# Substitutions in an antibody Fv against phosphoribosyl-AMP cyclohydrolase

Target, phosphoribosyl-AMP cyclohydrolase from Pyrobaculum calidifontis: MDAVPLATPEEAWRIAKSLNYRHIGGTVVAVVQDVETGEVLMVGHMDPVAVVLTLTTGLAHYYSTSRKRIWLKGETSGHYQIVKEFRTDCDGDAVVLKVVQIGAACHTGARSCFSSPASFKIRLNRDA

Starting Fv: VH: EVTLKESGPALVKPTQTLTLTCTFSGFSPSTKRMDGGWIRQPPGKALEWLANIIILNVKSYNPSLKNRLTISKDTSKNQVVLTMTNMDPVDTATYYCARLLRYRLYVWGQGTMVTVSS VL: DIQMTQSPSSLSASVGDRVTITCLASEDIFNQLAWYQQKPGKAPKLLIYAADNLQSGVPSRFSGSGSGTDYTLTISSLQPEDFATYYCQQYVVLPYTFGGGTKVEIK

Predicted starting complex, target first:
């Protein structure tokens, strides 16, 4: 499956410059959802370059706050995220990416980082 | 280690279309990835980036040469191909292909000299 | 387009000298900068990526530094085999522009 740009380079830089990079490492928060199921797959960080590369390639890129560098999701594992939608929040400090997830989103091998064996799921009075 | 070799005509006439092929060889069993780019260098002048093709067939082109460039890859032949239309004498250069890692050009071919003249 | 201005355009130095080449970007490039070495008649060779990371197999006398718009390649002790032209390249904003090159000549 091919990835398709979501924006021209000029549009991508305009969008990237409009965001409020107030979180750790000069980033916005990215909430990543499976485009078909709506499942939240992971949360990441994006600096301006990660935003531009994501919009101009259609492939999700993130900023590693621990390694202080941009990375292409799946560059090592082959588990790329093909971006179908990019939405900003009202404050401009977070975005939602709706993606086609190739393979597992989590380094643990789980489809979602929120369904890994170590995650907790606690519900308010709905299944009790 | 992976090596790259450019092939194509050494001489083209103005207005003709140039097709250059970059052949990748020497892949290890675990790391066969064909992210490729093309760069040119006119005699005695600086390097100029032309085009990249990466995973999932994502392509990018030098905007100053848009509409003249097409990049493609054939993973079954281990090839990355550049087509450049409407050649002009100012396009005379050595053309290099290179293998990309995270958008940098970490392995280069030897280059092929292309002369554009009548 | 991001303009990449290299200085000097050429220099002469003696074996053992410390050589510094600068690369100035017209806009912030977020450390997405590479340095290449090109010897006469040969293809370029990657030396430094992400501003300050030494490519595998490159001698430790080469180092990169800088941030924002200002970047530097340093050769701590120039060797005869370092006679070459050096290019910087930004790879963040299309087109991925190269600097004009710095020719290093051994006295």
């Amino acid at each position: 499956m091919d990835a398709v740009p979501l924006a021209t380079p000029e549009e991508a830089w305009r969008i990237a410059k409009s965001l409020n990079y107030r979180h750790i490492g000069g980033t916005v928060v990215a909430v990543v959802q499976d485009v078909e199921t709506g499942e939240v797959l992971m949360v990441g960080h994006m600096d301006p370059v990660a935003v531009v590369l994501t919009l101009t390639t259609g492939l999700a890129h993130y900023y590693s706050t621990s390694r202080k560098r941009i990375w292409l999701k799946g560059e090592t594992s082959g588990h790329y995220q093909i971006v179908k939608e990019f939405r900003t929040d009202c404050d401009g400090d977070a975005v939602v990416l709706k993606v086609v997830q190739i393979g597992a989103a989590c380094h643990t091998g789980a489809r979602s980082c929120f369904s890994s064996p170590a995650s907790f799921k606690i519900r308010l009075n709905r299944d009790a | 280690e992976v090596t790259l070799k450019e092939s194509g005509p050494a001489l083209v006439k103005p207005t003709q279309t140039l097709t250059l092929t970059c052949t990748f060889s020497g892949f290890s069993p675990s790391t066969k990835r064909m992210d490729g780019g093309w760069i040119r260098q006119p005699p005695g002048k600086a390097l100029e980036w032309l085009a990249n093709i990466i995973i999932l067939n994502v392509k990018s082109y030098n905007p100053s040469l848009k509409n003249r460039l097409t990049i493609s890859k054939d993973t079954s032949k281990n090839q990355v191909v550049l087509t450049m239309t409407n050649m002009d004498p100012v396009d005379t250069a050595t053309y290099y292909c290179a293998r990309l890692l995270r958008y940098r050009l970490y392995v280069w071919g030897q280059g092929t000299m292309v002369t554009v003249s009548s | 387009d991001i303009q990449m201005t290299q200085s000097p355009s050429s220099l002469s130095a003696s074996v053992g000298d410390r050589v510094t080449i600068t690369c100035l970007a017209s806009e912030d490039i977020f450390n997405q900068l590479a340095w290449y070495q090109q010897k006469p008649g040969k293809a370029p060779k990657l030396l430094i990526y992400a501003a300050d990371n030494l490519q595998s197999g490159v001698p430790s006398r080469f180092s990169g530094s800088g941030s924002g718009t200002d970047y530097t390649l340093t050769i701590s002790s120039l060797q005869p085999e370092d006679f070459a032209t050096y290019y910087c390249q930004q790879y963040v904003v299309l087109p991925y522009t190269f600097g004009g090159g710095t020719k290093v000549e051994i006295k």

Binder residues are labelled HC (heavy chain) or LC (light chain), and unlabelled residues belong to the target. Numbering runs sequentially along each chain and follows no antibody scheme.

At the start, CDR-H2 lies against Asp2, Ala3, Thr57, Leu59, Tyr80, Ile82 and Ile102. CDR-H3 reaches Leu53, His61, Arg69 and Glu75, while CDR-H1 hydrogen-bonds to Glu75 and Tyr80. The LC covers a helical patch comprising Pro9, Trp13, Pro48 and Val49. All structures and changes in binding here come from computation, not measurement.

## Design 1: HC isoleucine 55 to leucine

The mutant carrying HC isoleucine 55 to leucine has greatly diminished predicted binding. HC Ile55, in CDR-H2, rests against Tyr80, but with leucine the Fv has no reliable placement on the target. Moving the branch one carbon outward may spoil a close fit. The starting Fv remains the current lead.

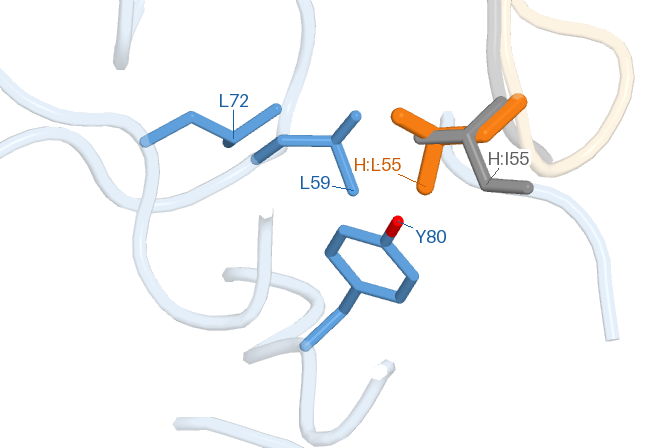
HC isoleucine 55 to leucine, with the old side chain gray, the new one orange, and target Leu59, Leu72 and Tyr80 blue. The close-ups each come from a single predicted structure, whose polar contacts are dashed; the text follows the consensus of the predictions, so the two can differ.

## Design 2: LC leucine 94 to proline

In our computational screen, LC leucine 94 to proline is predicted to strengthen binding. Either residue at this CDR-L3 position touches Pro9, but other contacts shift. LC Glu27 now leans on Trp13 and LC Val93 trades Trp13 for Val52, while HC Leu56 leaves Ile102 and HC Asn57 loses its hydrogen bond to Asp2. Proline restricts the backbone and may hold the loop in a favorable shape. This design becomes the current lead.

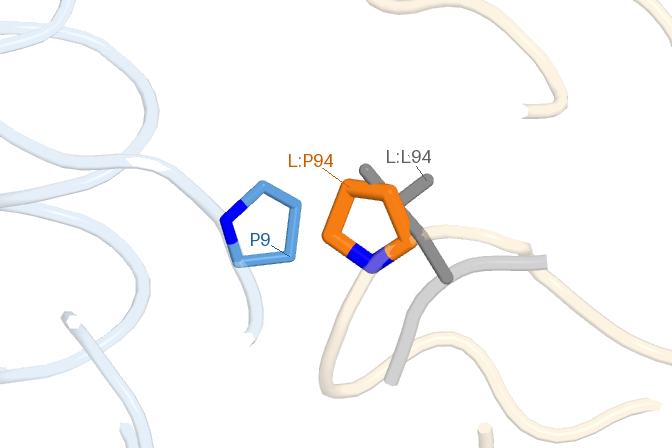
LC leucine 94 to proline, beside target Pro9.

## Design 3: LC valine 93 to tyrosine

Given LC valine 93 to tyrosine, the variant is expected to fall short of the current lead in binding. Tyrosine keeps valine's contacts with Pro9 and Val52 and adds Trp13. However, LC Glu27 loses its hydrogen bond to Trp13, and CDR-H3 rearranges: HC Arg102 parts from Glu75, and HC Tyr103 shifts its packing from Leu53 to His61 and Leu72. The ring may be too bulky to fit without disturbing other loops, and it is not kept.

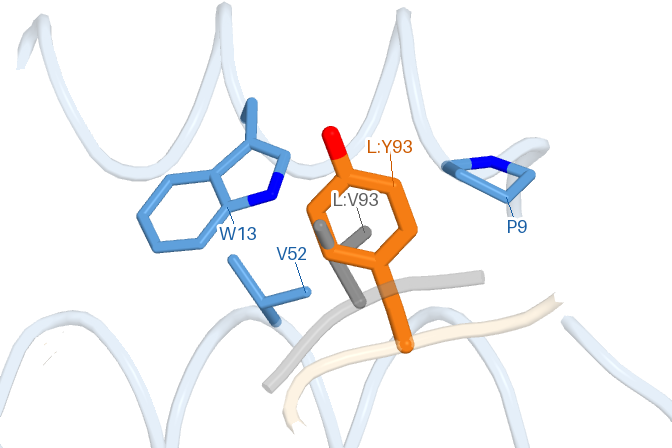
LC valine 93 to tyrosine, with target Pro9, Trp13 and Val52.

## Design 4: LC valine 93 to isoleucine

When LC valine 93 to isoleucine is introduced into the current lead, modelled binding improves. Like tyrosine, isoleucine adds Trp13 to the contacts with Pro9 and Val52, but nothing is lost elsewhere, and HC Leu56 regains Ile102. One extra carbon seems enough to fill this hydrophobic space without crowding it. The substitution is carried forward.

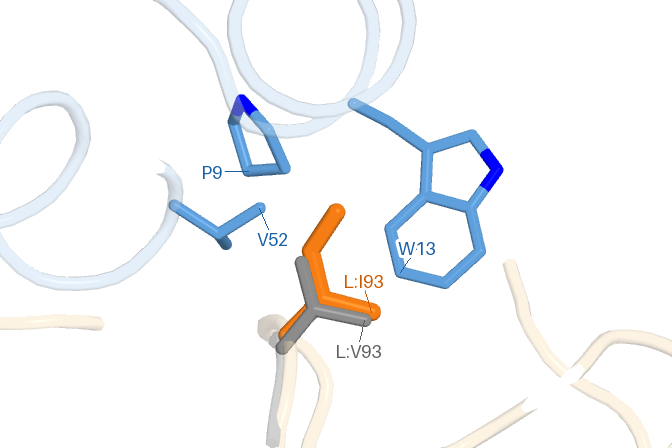
LC valine 93 to isoleucine, with target Pro9, Trp13 and Val52.

## Design 5: HC valine 58 to threonine

Consider HC valine 58 to threonine. Relative to the current lead, predicted affinity is lowered. This CDR-H2 valine sits against Ala3, Thr57 and Leu59. Threonine loses Ala3, although HC Ile54 and HC Ile55 pick up Leu59. Valine and threonine are similar in shape, so the likely cost is a hydroxyl where a methyl made nonpolar contact. Valine stays.

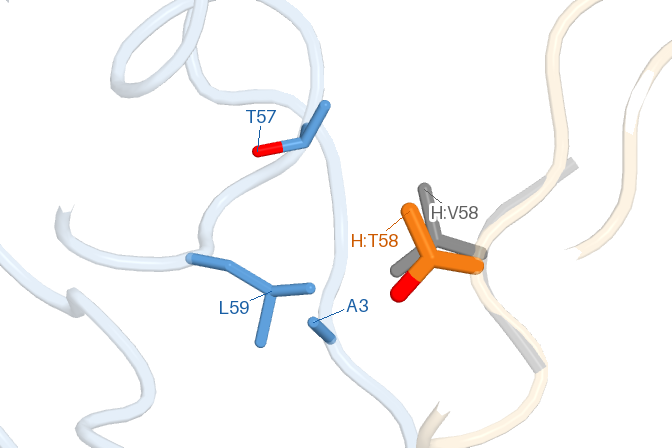
HC valine 58 to threonine, among target Ala3, Thr57 and Leu59.

## Design 6: HC isoleucine 55 to serine, HC arginine 102 to glutamine, LC proline 94 to isoleucine

The mutant combining HC isoleucine 55 to serine, HC arginine 102 to glutamine and LC proline 94 to isoleucine has diminished predicted binding. HC Ser55 still touches Tyr80 and adds a hydrogen bond to it. HC Gln102 replaces the salt bridge to Glu75 with a backbone hydrogen bond and meets Trp71. LC Ile94 loses proline's hold on Pro9, and CDR-H2 gives up contacts with Asp2, Ala3 and Ile102. No single substitution can be blamed, and none is kept.

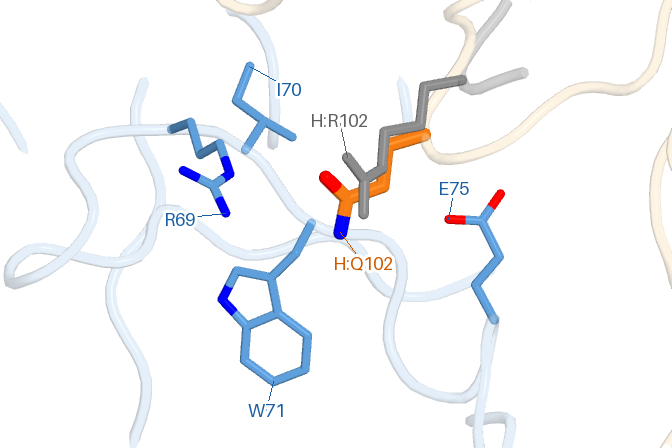
HC arginine 102 to glutamine, with target Arg69, Ile70, Trp71 and Glu75.

## Design 7: LC glutamate 27 to tyrosine

In our computational screen, LC glutamate 27 to tyrosine is predicted to weaken binding. This CDR-L1 glutamate lies against Trp13, hydrogen-bonds to it and forms a salt bridge with Lys17. Tyrosine only grazes Lys17, while LC Gln32 loses Val49 and LC Val92 loses Trp13. A carboxylate can pair with both an indole NH and a lysine charge, which probably explains the preference. Glutamate stays.

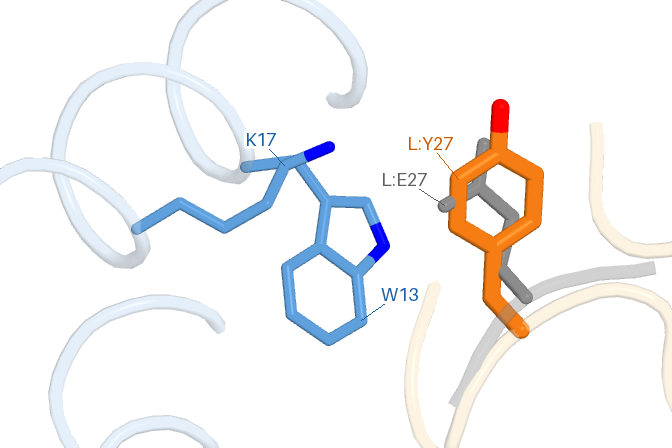
LC glutamate 27 to tyrosine, near target Trp13 and Lys17.

## Design 8: HC isoleucine 55 to valine

Given HC isoleucine 55 to valine, the variant is expected to roughly equal the current lead in binding. Valine preserves the Tyr80 contact, and the only loss is between LC Val92 and Trp13. Isoleucine's extra carbon appears dispensable. The current lead is unchanged.

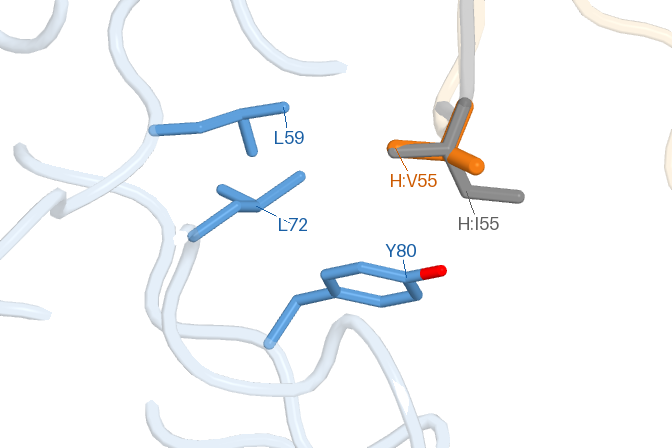
HC isoleucine 55 to valine, with target Leu59, Leu72 and Tyr80.

## Design 9: HC isoleucine 54 to leucine

When HC isoleucine 54 to leucine is introduced, computed binding holds about steady. Isoleucine brushes Leu59, and leucine brushes Thr57 instead. HC Arg33 gains packing against Glu75, while HC Leu56 loses it against Ile102 and LC Glu27 against Trp13. This CDR-H2 position seems peripheral, and the substitution is not adopted.

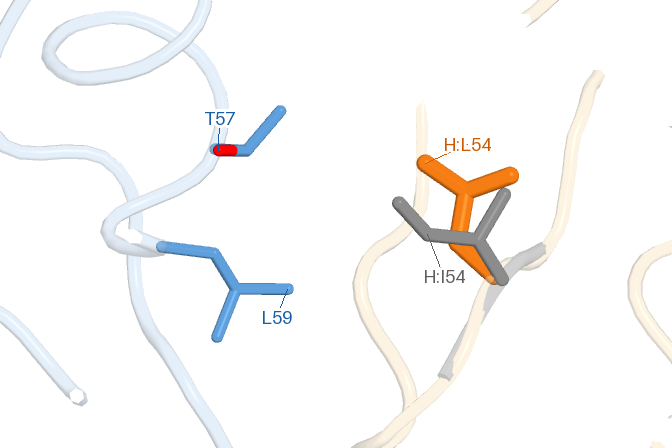
HC isoleucine 54 to leucine, near target Thr57 and Leu59.

## Design 10: HC isoleucine 55 to valine, LC glutamine 32 to arginine, LC asparagine 53 to lysine

Consider HC isoleucine 55 to valine together with LC glutamine 32 to arginine and LC asparagine 53 to lysine. Relative to the current lead, predicted affinity is raised. The contacts do not explain why: HC Val55 touches Tyr80 and LC Arg32 touches Val49, as their predecessors do, and LC position 53, in CDR-L2, makes no lasting contact either way. Since the valine alone is neutral, the gain plausibly involves one or both of the new positively charged residues. All three substitutions are carried forward.

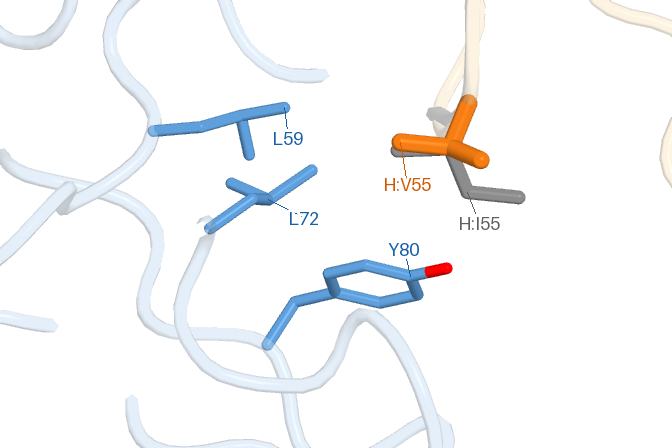
HC isoleucine 55 to valine in design 10, with target Leu59, Leu72 and Tyr80.

## Design 11: HC leucine 56 to valine, LC arginine 32 to phenylalanine, LC valine 92 to tyrosine

The mutant with HC leucine 56 to valine, LC arginine 32 to phenylalanine and LC valine 92 to tyrosine has sharply diminished predicted binding. In the current lead, HC Leu56 pairs its backbone with that of Ala3 and nestles against Tyr80, Ile82 and Ile102. LC Arg32 and LC Val92 both meet Val49, and the valine also meets Trp13. The variant cannot be placed with confidence. A shorter HC side chain, crowding by the LC rings, or both could be responsible. None is kept.

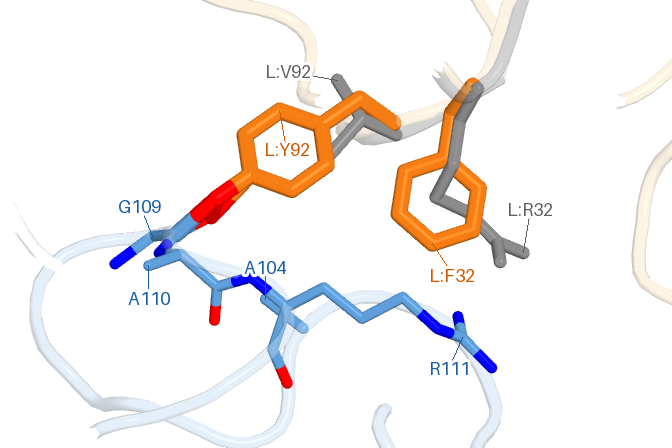
LC valine 92 to tyrosine and LC arginine 32 to phenylalanine, with the old binder overlaid on the new pose beside target Ala104, Gly109, Ala110 and Arg111.

## Design 12: HC arginine 102 to aspartate

In our computational screen, HC arginine 102 to aspartate is predicted to leave binding essentially unchanged. This CDR-H3 arginine forms a salt bridge with Glu75 but also lies near the like charge of Arg69, whereas aspartate makes no persistent contact. The attraction and repulsion may roughly cancel. The current lead keeps arginine.

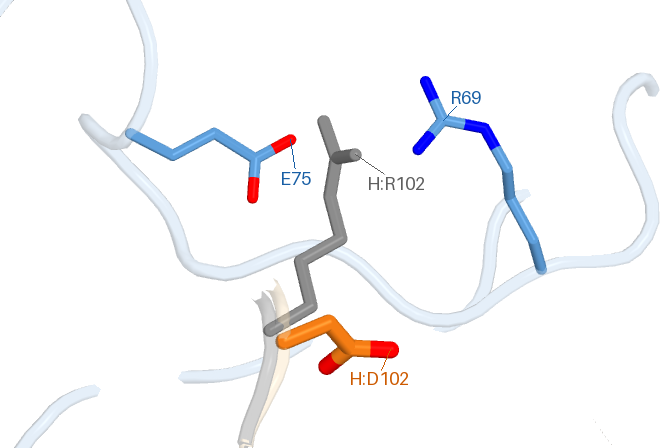
HC arginine 102 to aspartate, with target Arg69 and Glu75.

## Design 13: HC serine 60 to histidine

Given HC serine 60 to histidine, the variant is expected to surpass the current lead in binding. Serine has no stable target contact, while the longer histidine hydrogen-bonds to the backbone of Thr56. HC Leu56 also exchanges Ile102 for Asp2. The added reach probably gives CDR-H2 a further anchor, and this design becomes the current lead.

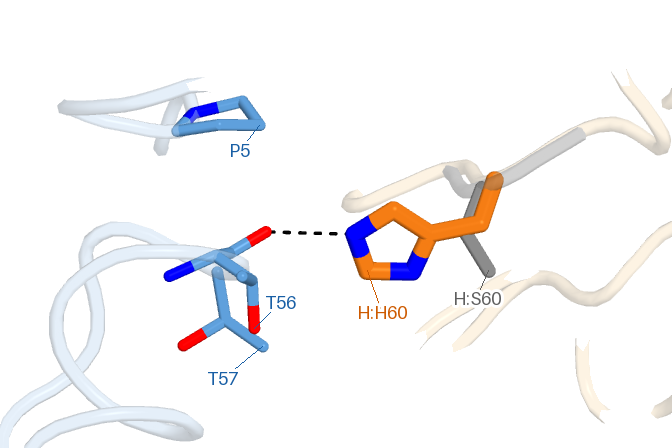
HC serine 60 to histidine, with target Pro5, Thr56 and Thr57.

## Design 14: HC histidine 60 to asparagine

When HC histidine 60 to asparagine is introduced, modelled binding declines. Asparagine also bonds to the Thr56 backbone, so that bond alone does not account for histidine's advantage. HC Tyr103 loses its packing against His61, while HC Leu56 gains Ile102 and LC Pro94 gains Thr56. Histidine's ring may fit better, but the contacts leave the cause open. Histidine stays.

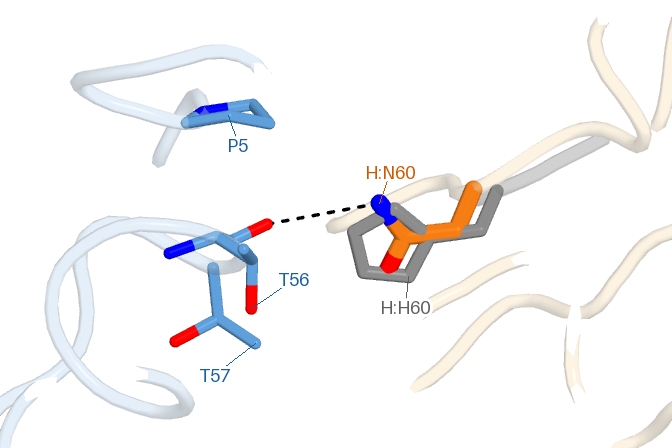
HC histidine 60 to asparagine, with target Pro5, Thr56 and Thr57.

## Design 15: HC leucine 56 to proline

Consider HC leucine 56 to proline. Relative to the current lead, predicted affinity is greatly lowered. Leucine touches Asp2, Tyr80 and Ile82 and shares a backbone hydrogen bond with Ala3, whereas the proline variant yields no trustworthy complex. Proline lacks both an amide hydrogen and leucine's reach, so it may disrupt the backbone pairing as well as the packing. Leucine stays.

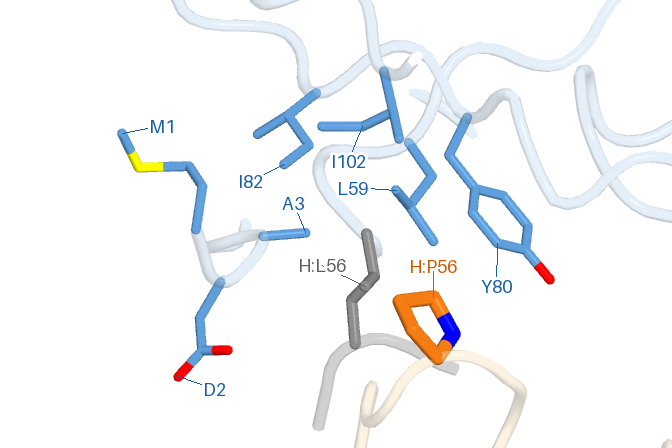
HC leucine 56 to proline, with target Met1, Asp2, Ala3, Leu59, Tyr80, Ile82 and Ile102.

## The resulting Fv

Design 13 is the best overall, with a confidently modelled interface and far better predicted binding than the start. It carries HC isoleucine 55 to valine, HC serine 60 to histidine, LC glutamine 32 to arginine, LC asparagine 53 to lysine, LC valine 93 to isoleucine and LC leucine 94 to proline.

Final Fv: VH: EVTLKESGPALVKPTQTLTLTCTFSGFSPSTKRMDGGWIRQPPGKALEWLANIIVLNVKHYNPSLKNRLTISKDTSKNQVVLTMTNMDPVDTATYYCARLLRYRLYVWGQGTMVTVSS VL: DIQMTQSPSSLSASVGDRVTITCLASEDIFNRLAWYQQKPGKAPKLLIYAADKLQSGVPSRFSGSGSGTDYTLTISSLQPEDFATYYCQQYVIPPYTFGGGTKVEIK

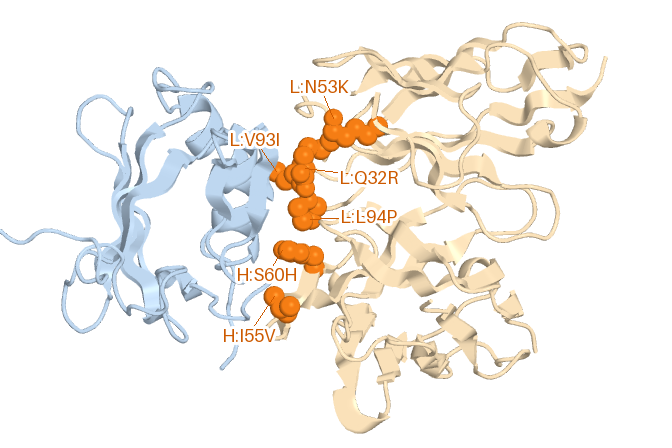
The whole final complex, with the target pale blue, the binder pale orange and side chains that differ from the start as orange spheres.

## What this target wants from a binder

In CDR-H2, the predictions favor valine or isoleucine at HC 55 against Tyr80, leucine at HC 56 with its backbone paired to Ala3, nonpolar valine at HC 58, and histidine at HC 60 reaching Thr56. On the helical patch, they favor glutamate at LC 27 for Trp13 and Lys17, a medium aliphatic isoleucine at LC 93, and proline at LC 94 against Pro9. LC Arg32 and LC Lys53 are supported only in combination. LC Phe30 and HC Tyr103 supply aromatic contacts but are untested, while HC 54 tolerates leucine and HC 102 tolerates aspartate.

The predictions argue most strongly against leucine at HC 55, proline at HC 56, and valine at HC 56 combined with aromatic rings at LC 32 and LC 92. They also disfavor threonine at HC 58, asparagine in place of HC His60, and tyrosine at LC 27 or LC 93. Overall, they favor modest extensions that reach new parts of the target while leaving the established fit largely intact.